The starting design was a 117-residue nanobody set against ClpS, the adapter protein of the ATP-dependent Clp protease, from Chloroflexota. It lay across a mostly helical surface, held by CDR2, CDR3 and one framework residue. Every structure and binding outcome described here was computed, and none was measured.

Target sequence: MSASDVWHETDTGRETGTDFDEAIEPRVKVFIHNDDVTPYDFVVIILQRFFGLNLLQAEHVTYIAHVSGRAYVTTLPKSEAEKRVGQAHFAAGLEGYPLTFTIEPE

Starting nanobody: DVQLVESGGGVVQPGGSLRLSCVASGYTFSDLSMGWYRQAPGKEREKVAHIFISGLTLYADSAKGRFTISRDESKNTVYLQMNSLRPEDTAAYYCRAFDMSTAEVYWGQGTLVTVSS

The predicted pose of the binder on its target:
Amino acid sequence: MSASDVWHETDTGRETGTDFDEAIEPRVKVFIHNDDVTPYDFVVIILQRFFGLNLLQAEHVTYIAHVSGRAYVTTLPKSEAEKRVGQAHFAAGLEGYPLTFTIEPE
Amino acid sequence: DVQLVESGGGVVQPGGSLRLSCVASGYTFSDLSMGWYRQAPGKEREKVAHIFISGLTLYADSAKGRFTISRDESKNTVYLQMNSLRPEDTAAYYCRAFDMSTAEVYWGQGTLVTVSS
Repeated sequence: MSASDVWHETDTGRETGTDFDEAIEPRVKVFIHNDDVTPYDFVVIILQRFFGLNLLQAEHVTYIAHVSGRAYVTTLPKSEAEKRVGQAHFAAGLEGYPLTFTIEPE
Repeated sequence: DVQLVESGGGVVQPGGSLRLSCVASGYTFSDLSMGWYRQAPGKEREKVAHIFISGLTLYADSAKGRFTISRDESKNTVYLQMNSLRPEDTAAYYCRAFDMSTAEVYWGQGTLVTVSS
């Protein structure tokens, strides 16, 4: 049995959490922030890949971030949000982009 | 293999207009997210305008209200209509395409816009 079967494939890993209080884990809002460097198409790909938005959702979030300075992305359990934000920041960092996500209480 | 060819640059007086074109070839145009960038001498390349596959458009603050990006799928072409041009719009203008399926980026060779009295 592979590690992926235990923590990923056979359970909806997002929903099972890592402990018995998953149902009461705080949920947090994730926001994306506008910047003048990151290409718009890269933002769309990051939103799709790490936050599961479809194309139209990702484009609209990108638009709102541009016109308003920041945009709501999604609401997730805190541990999942921290993981995905970290992944997005790492990916942006590899390209040298200052793309930033933040987390706020629901 | 995507090729982008820009055209429409030139010399105009302040307050004038130009229309830039970017023709995409060697690809299915509908899969490209496209935009315009510009680079003035001694400055970093900056975003100007973008058009998503959905048709939604975005504009840099410096372009908002003066420039209009559009696409014509029948001609595999993206346009940048530039009105009320100012000397600070002087730059090389580059077309950028992003293939949403492969994450590959393509750049045109650029077209020069000079706004001077």

Residues are numbered sequentially along each chain, not by an antibody scheme. In CDR2, His50, Phe52 and Leu58 gathered around target Tyr40, while Ser54 and the backbone of Tyr59 hydrogen-bonded to target Glu59 and His66, respectively. In CDR3, Arg96 formed a salt bridge with target Asp41, and Phe98 and Met100 rested on target Ile45. Framework Lys47 hydrogen-bonded to the backbone of target Asp35 and Thr38. Each candidate was made from, and compared with, the best design so far, called the template.

The first candidate, L56I in CDR2, was predicted to strengthen binding. Isoleucine lay against target Glu59 and Tyr63 just as leucine had, and nearby binder Leu58 gained a contact with target Thr62. Branching closer to the backbone may have settled this stretch of the nanobody more snugly. This candidate became the template.

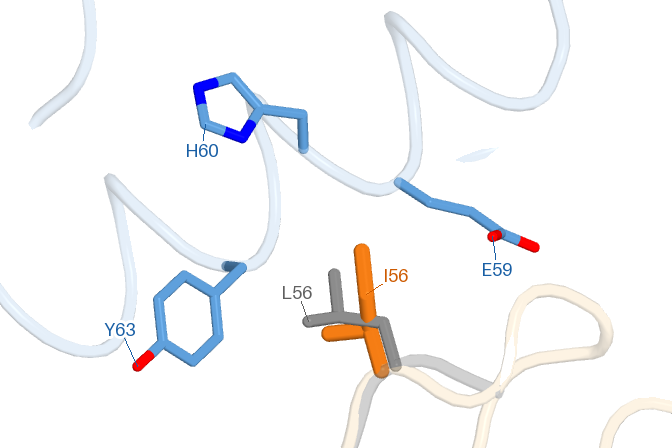
L56I beside target Glu59, His60 and Tyr63, with the old side chain in gray, the new one in orange and target residues in blue. Only one of the repeated predictions is pictured each time, with dashes for its possible hydrogen bonds; the discussion ignores those that don't recur across predictions.

S54G, also in CDR2, was predicted to weaken binding greatly. Serine had hydrogen-bonded to target Glu59, whereas glycine hardly reached it. A hydroxyl is a good partner for a carboxylate, and its loss, perhaps with added loop flexibility, probably explained the cost. Ser54 stayed.

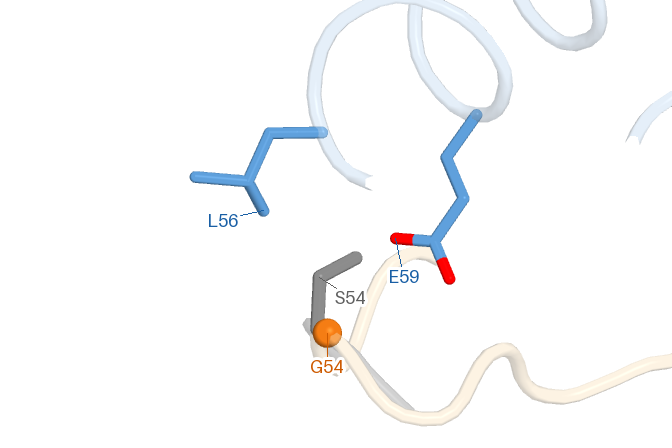
S54G with target Leu56 and Glu59.

The next candidate combined F52N, I53Y and T57I in CDR2, and predicted binding weakened. Asn52 hydrogen-bonded to target Glu59 but gave up the ring's packing on Tyr40, Val44 and Thr62. Tyr53 leaned on target Leu55 and Glu59, and Ile57 found no lasting partner. The framework gained contacts with the target's loop, but the bond from binder Ser54 disappeared, along with some packing by Ile56 and Leu58. Losing the ring was a plausible cause, though the changes could not be separated. None was kept.

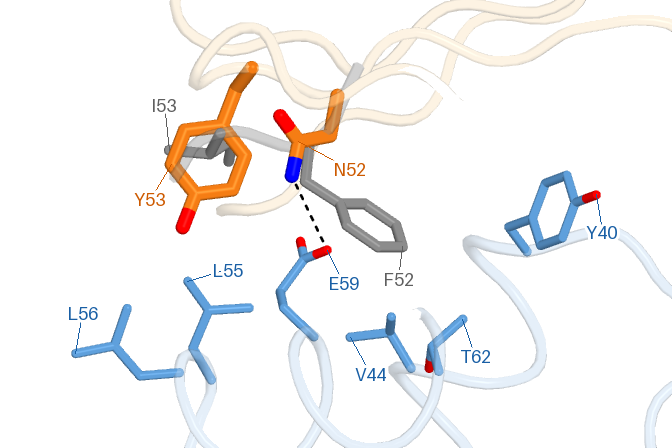
F52N and I53Y among target Tyr40, Val44, Leu55, Leu56, Glu59 and Thr62.

E104K in CDR3 left predicted binding about the same. Neither side chain made sustained contact with the target, which likely explained why even a charge reversal mattered so little. The template was unchanged.

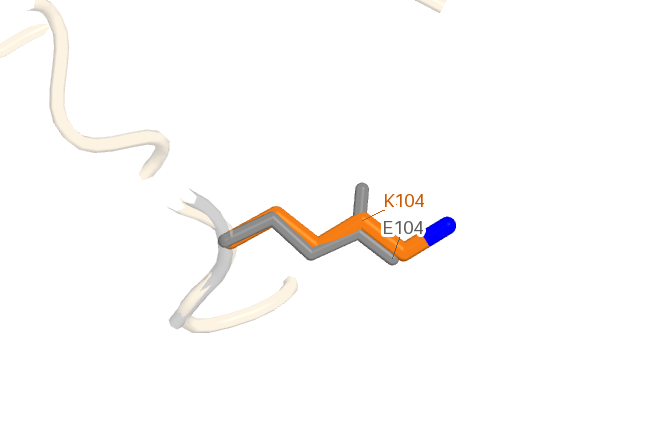
E104K, with no target residue near enough to draw.

Together, H50Y and I53F in CDR2 and F98W in CDR3 were predicted to weaken binding sharply. Tyr50 kept histidine's contact with target Tyr40 and added a hydrogen bond to Asp41. Phe53 reached target Leu55 and bonded through its backbone to Glu59, while Trp98 covered Asp41 and Ile45 as phenylalanine had. Binder Leu58 lost touch with target Thr62, but otherwise the interface looked richer, so the contacts did not explain the result. The set was dropped.

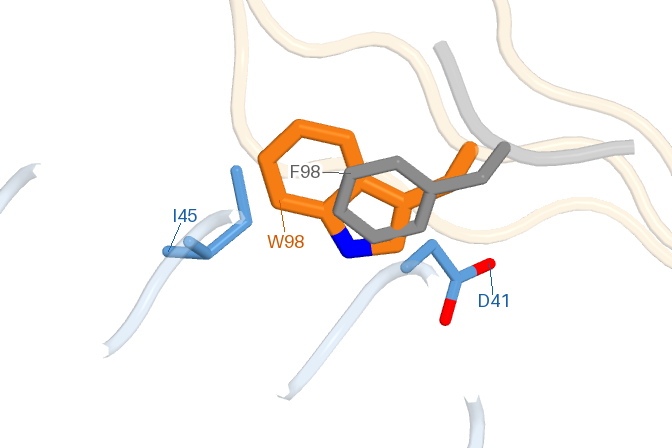
F98W against target Asp41 and Ile45.

A candidate carrying D99N, M100A and S101N in CDR3 was predicted to strengthen binding. Binder positions 99 and 101 had no stable contacts before or after. In the template, Met100 only grazed target Val44, Ile45, Gln48 and Leu55, and alanine just brushed Leu55. In CDR2, the backbone of Ile53 gained a hydrogen bond to target Glu59. Shedding a loosely held side chain, or a negative charge facing an acidic target, may have helped, but no single change could be credited. All three entered the template.

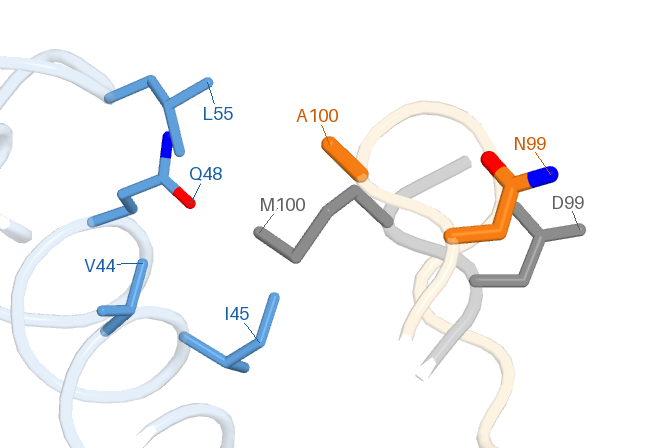
M100A and D99N, shown with target Val44, Ile45, Gln48 and Leu55.

With H50K in CDR2, predicted binding became far weaker. Histidine had rested against target Tyr40, and with lysine the complex could not be modelled reliably. A compact ring may have suited this spot better than a long, charged chain, despite the nearby target Asp41. His50 was retained.

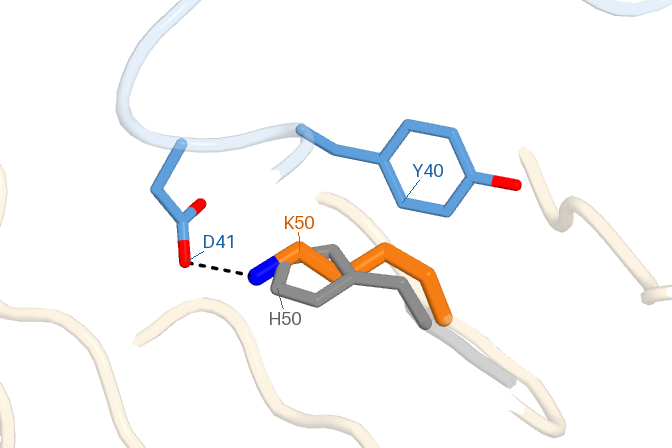
H50K near target Tyr40 and Asp41.

T57I, now made alone, had little effect on predicted binding. Both side chains merely skimmed target Tyr63, so this CDR2 position seemed to offer a hydrophobic group little to bury against. The template kept threonine.

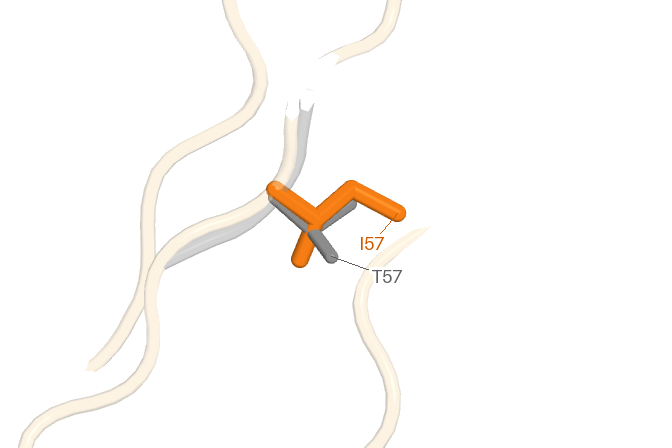
T57I, with no target residue within drawing range.

One position along, L58T was predicted to weaken binding severely. Leucine had nestled among target Tyr40, Thr62, Tyr63 and His66, while the threonine candidate had no dependable placement on the target. A shorter, more polar side chain presumably could not fill this largely aromatic hollow. Leu58 remained.

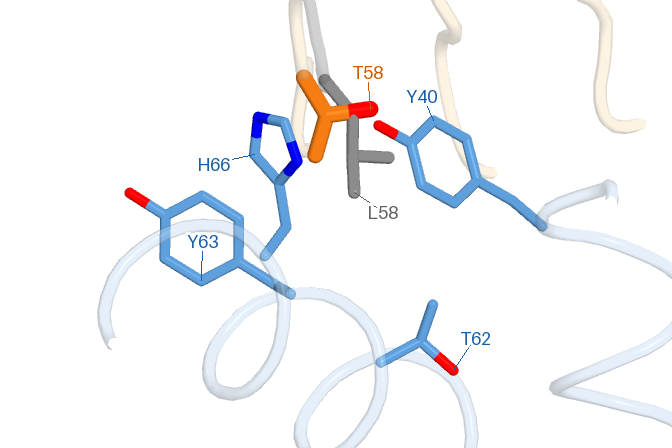
L58T amid target Tyr40, Thr62, Tyr63 and His66.

Combining I56M and L58F in CDR2 with R96K in CDR3 gave much weaker predicted binding. Met56 spread from target Tyr63 to Glu59 and His60, and Phe58 kept leucine's partners. Lys96 preserved the salt bridge to target Asp41 but lost arginine's packing on Pro39. Elsewhere, binder Lys47 let go of target Asp35 and Asp36, and binder Tyr59 lost its backbone bond to His66. The bulkier CDR2 residues may have pushed these anchors away, although the lysine could also have contributed. The template stood.

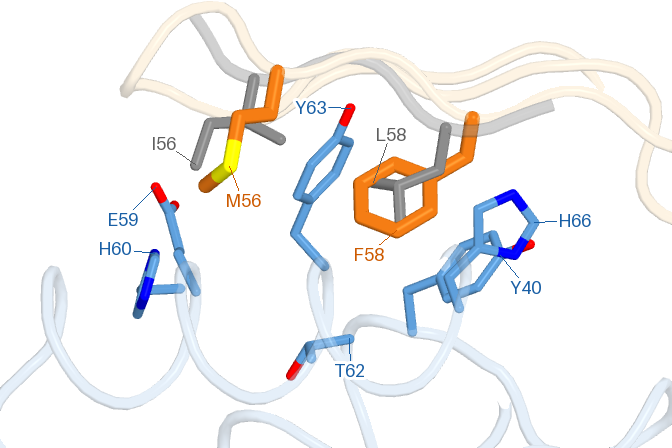
L58F and I56M with target Tyr40, Glu59, His60, Thr62, Tyr63 and His66.

Predicted binding hardly moved with A103S in CDR3. Alanine had lightly touched target Ile45, and serine did the same while also grazing Arg49. The hydroxyl found no hydrogen bond at this edge of the site and was not adopted.

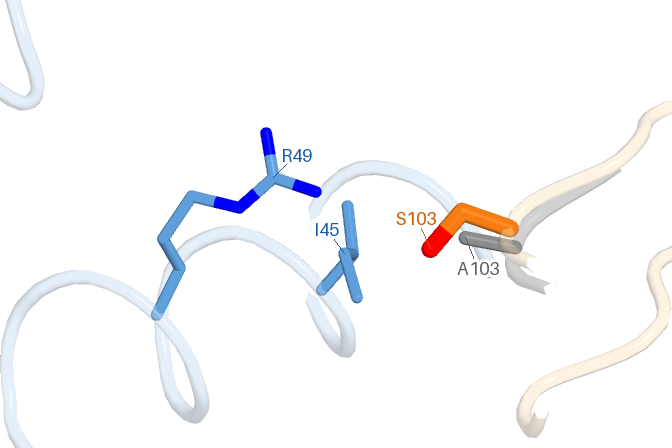
A103S near target Ile45 and Arg49.

L58I in CDR2, joined by F98Q and A103D in CDR3, was predicted to weaken binding. Ile58 and Gln98 kept their predecessors' partners, and Asp103 settled against target Ile45 and formed a salt bridge with Arg49. These contacts gave no clear reason for the decline. Isoleucine might have fitted the hollow less well, or aspartate might have paid to shed water beside a hydrophobic residue. The candidate was set aside.

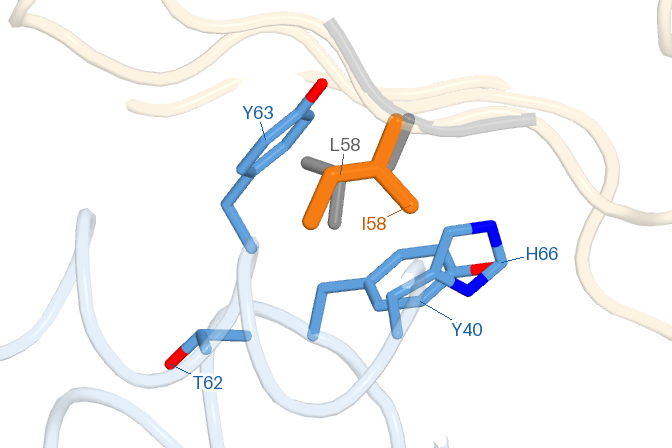
L58I surrounded by target Tyr40, Thr62, Tyr63 and His66.

F98A in CDR3 was predicted to strengthen binding. Phenylalanine had lain on target Asp41 and Ile45, and alanine touched only Asp41. The lost contact did not itself explain the gain, but a large hydrophobic ring may have been an awkward neighbor for the carboxylate. The change was carried into the template.

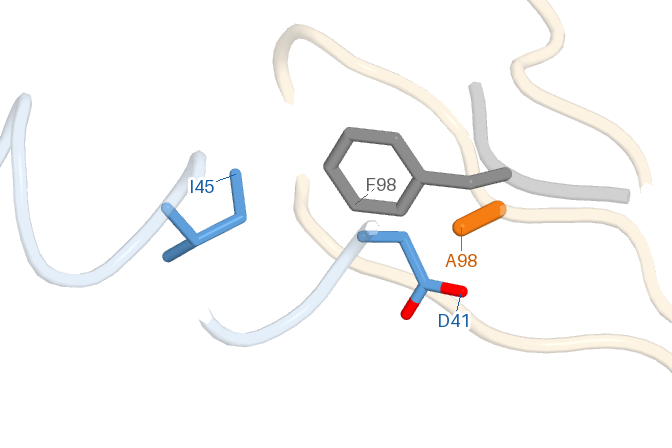
F98A beside target Asp41 and Ile45.

F52Y in CDR2 was expected from the modelling to weaken binding drastically. Phenylalanine had sat among target Tyr40, Val44, Glu59 and Thr62, but the nanobody now took a different pose, with Tyr52 against target Phe42 and Glu95. The original pocket apparently could not accommodate an added hydroxyl. Phe52 was kept.

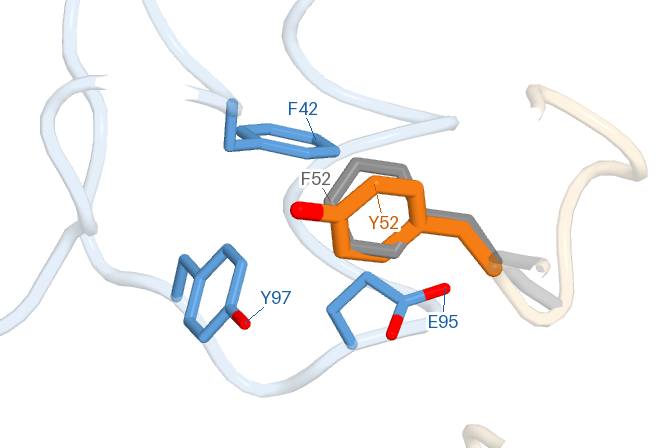
F52Y, with the template overlaid on the candidate and target Phe42, Glu95 and Tyr97 drawn.

A98R in CDR3 made no appreciable difference to predicted binding. Arginine regained the contact with target Ile45 and added a salt bridge to Asp41, which binder Arg96 already engaged. Since a long side chain did as well as alanine, size alone was unlikely to have been phenylalanine's drawback. The new charge pair may simply have offset the cost of ordering arginine. Ala98 stayed.

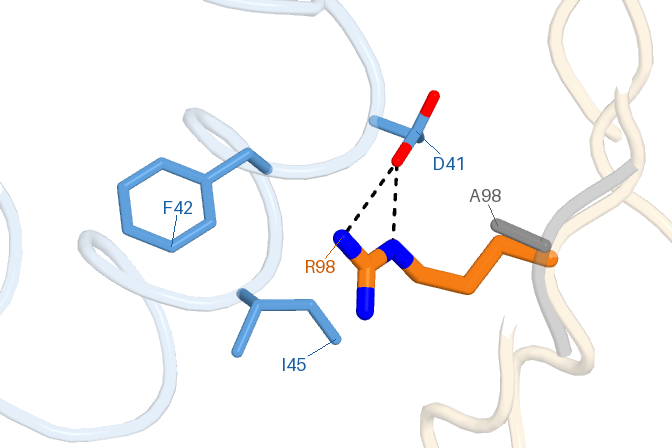
A98R with target Asp41, Phe42 and Ile45.

I53L in CDR2 also left predicted binding essentially level. Leucine lost isoleucine's packing on target Leu55 but kept the backbone hydrogen bond to Glu59, suggesting that the main chain mattered more here. The template was not altered.

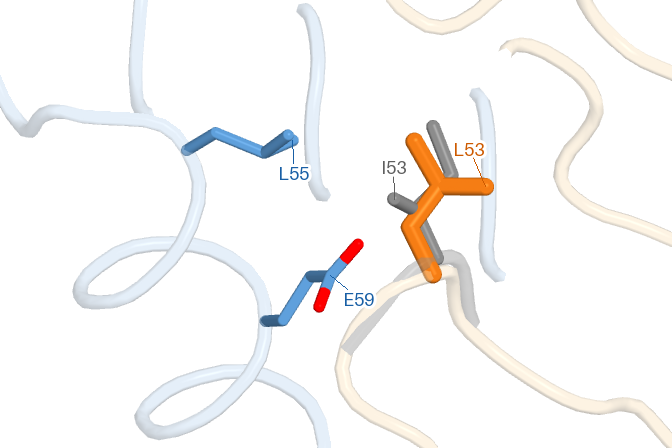
I53L next to target Leu55 and Glu59.

The best design overall was the F98A candidate, which also carried L56I, D99N, M100A and S101N. It was predicted to bind much more strongly than the starting design, and its interface was modelled with confidence.

Final nanobody: DVQLVESGGGVVQPGGSLRLSCVASGYTFSDLSMGWYRQAPGKEREKVAHIFISGITLYADSAKGRFTISRDESKNTVYLQMNSLRPEDTAAYYCRAANANTAEVYWGQGTLVTVSS

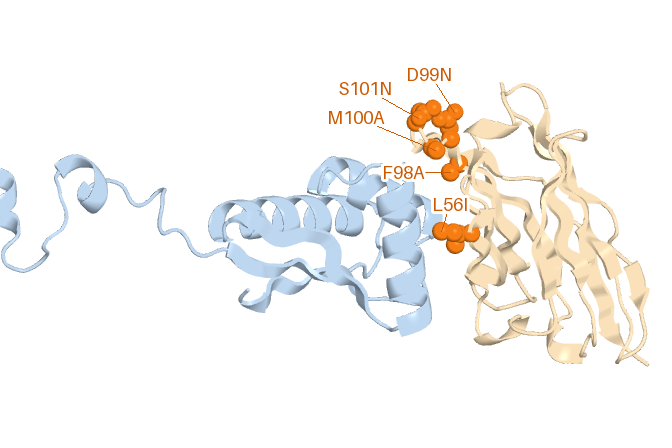
The whole final complex, with the target in pale blue, the nanobody in pale orange and the side chains that differ from the start as orange spheres.

Against this target, the predictions favored a closely fitted CDR2. They called for histidine at binder position 50, phenylalanine at 52 and leucine at 58 around target Tyr40, with isoleucine at 56 against Tyr63 and the Ser54 hydroxyl bonded to Glu59. Binder Lys47 on the target's loop, Arg96 on Asp41, and the backbone bonds from Ile53 and Tyr59 completed the interface, though their contributions were never isolated. In CDR3, alanine or arginine was preferred to phenylalanine at 98, alanine sufficed at 100, and the single changes at 103 and 104 mattered little. The changes to avoid were lysine at 50, tyrosine at 52, glycine at 54 and threonine at 58. Extra bulk or polar contacts did not reliably improve predicted binding, and the fit of the core appeared to count for more.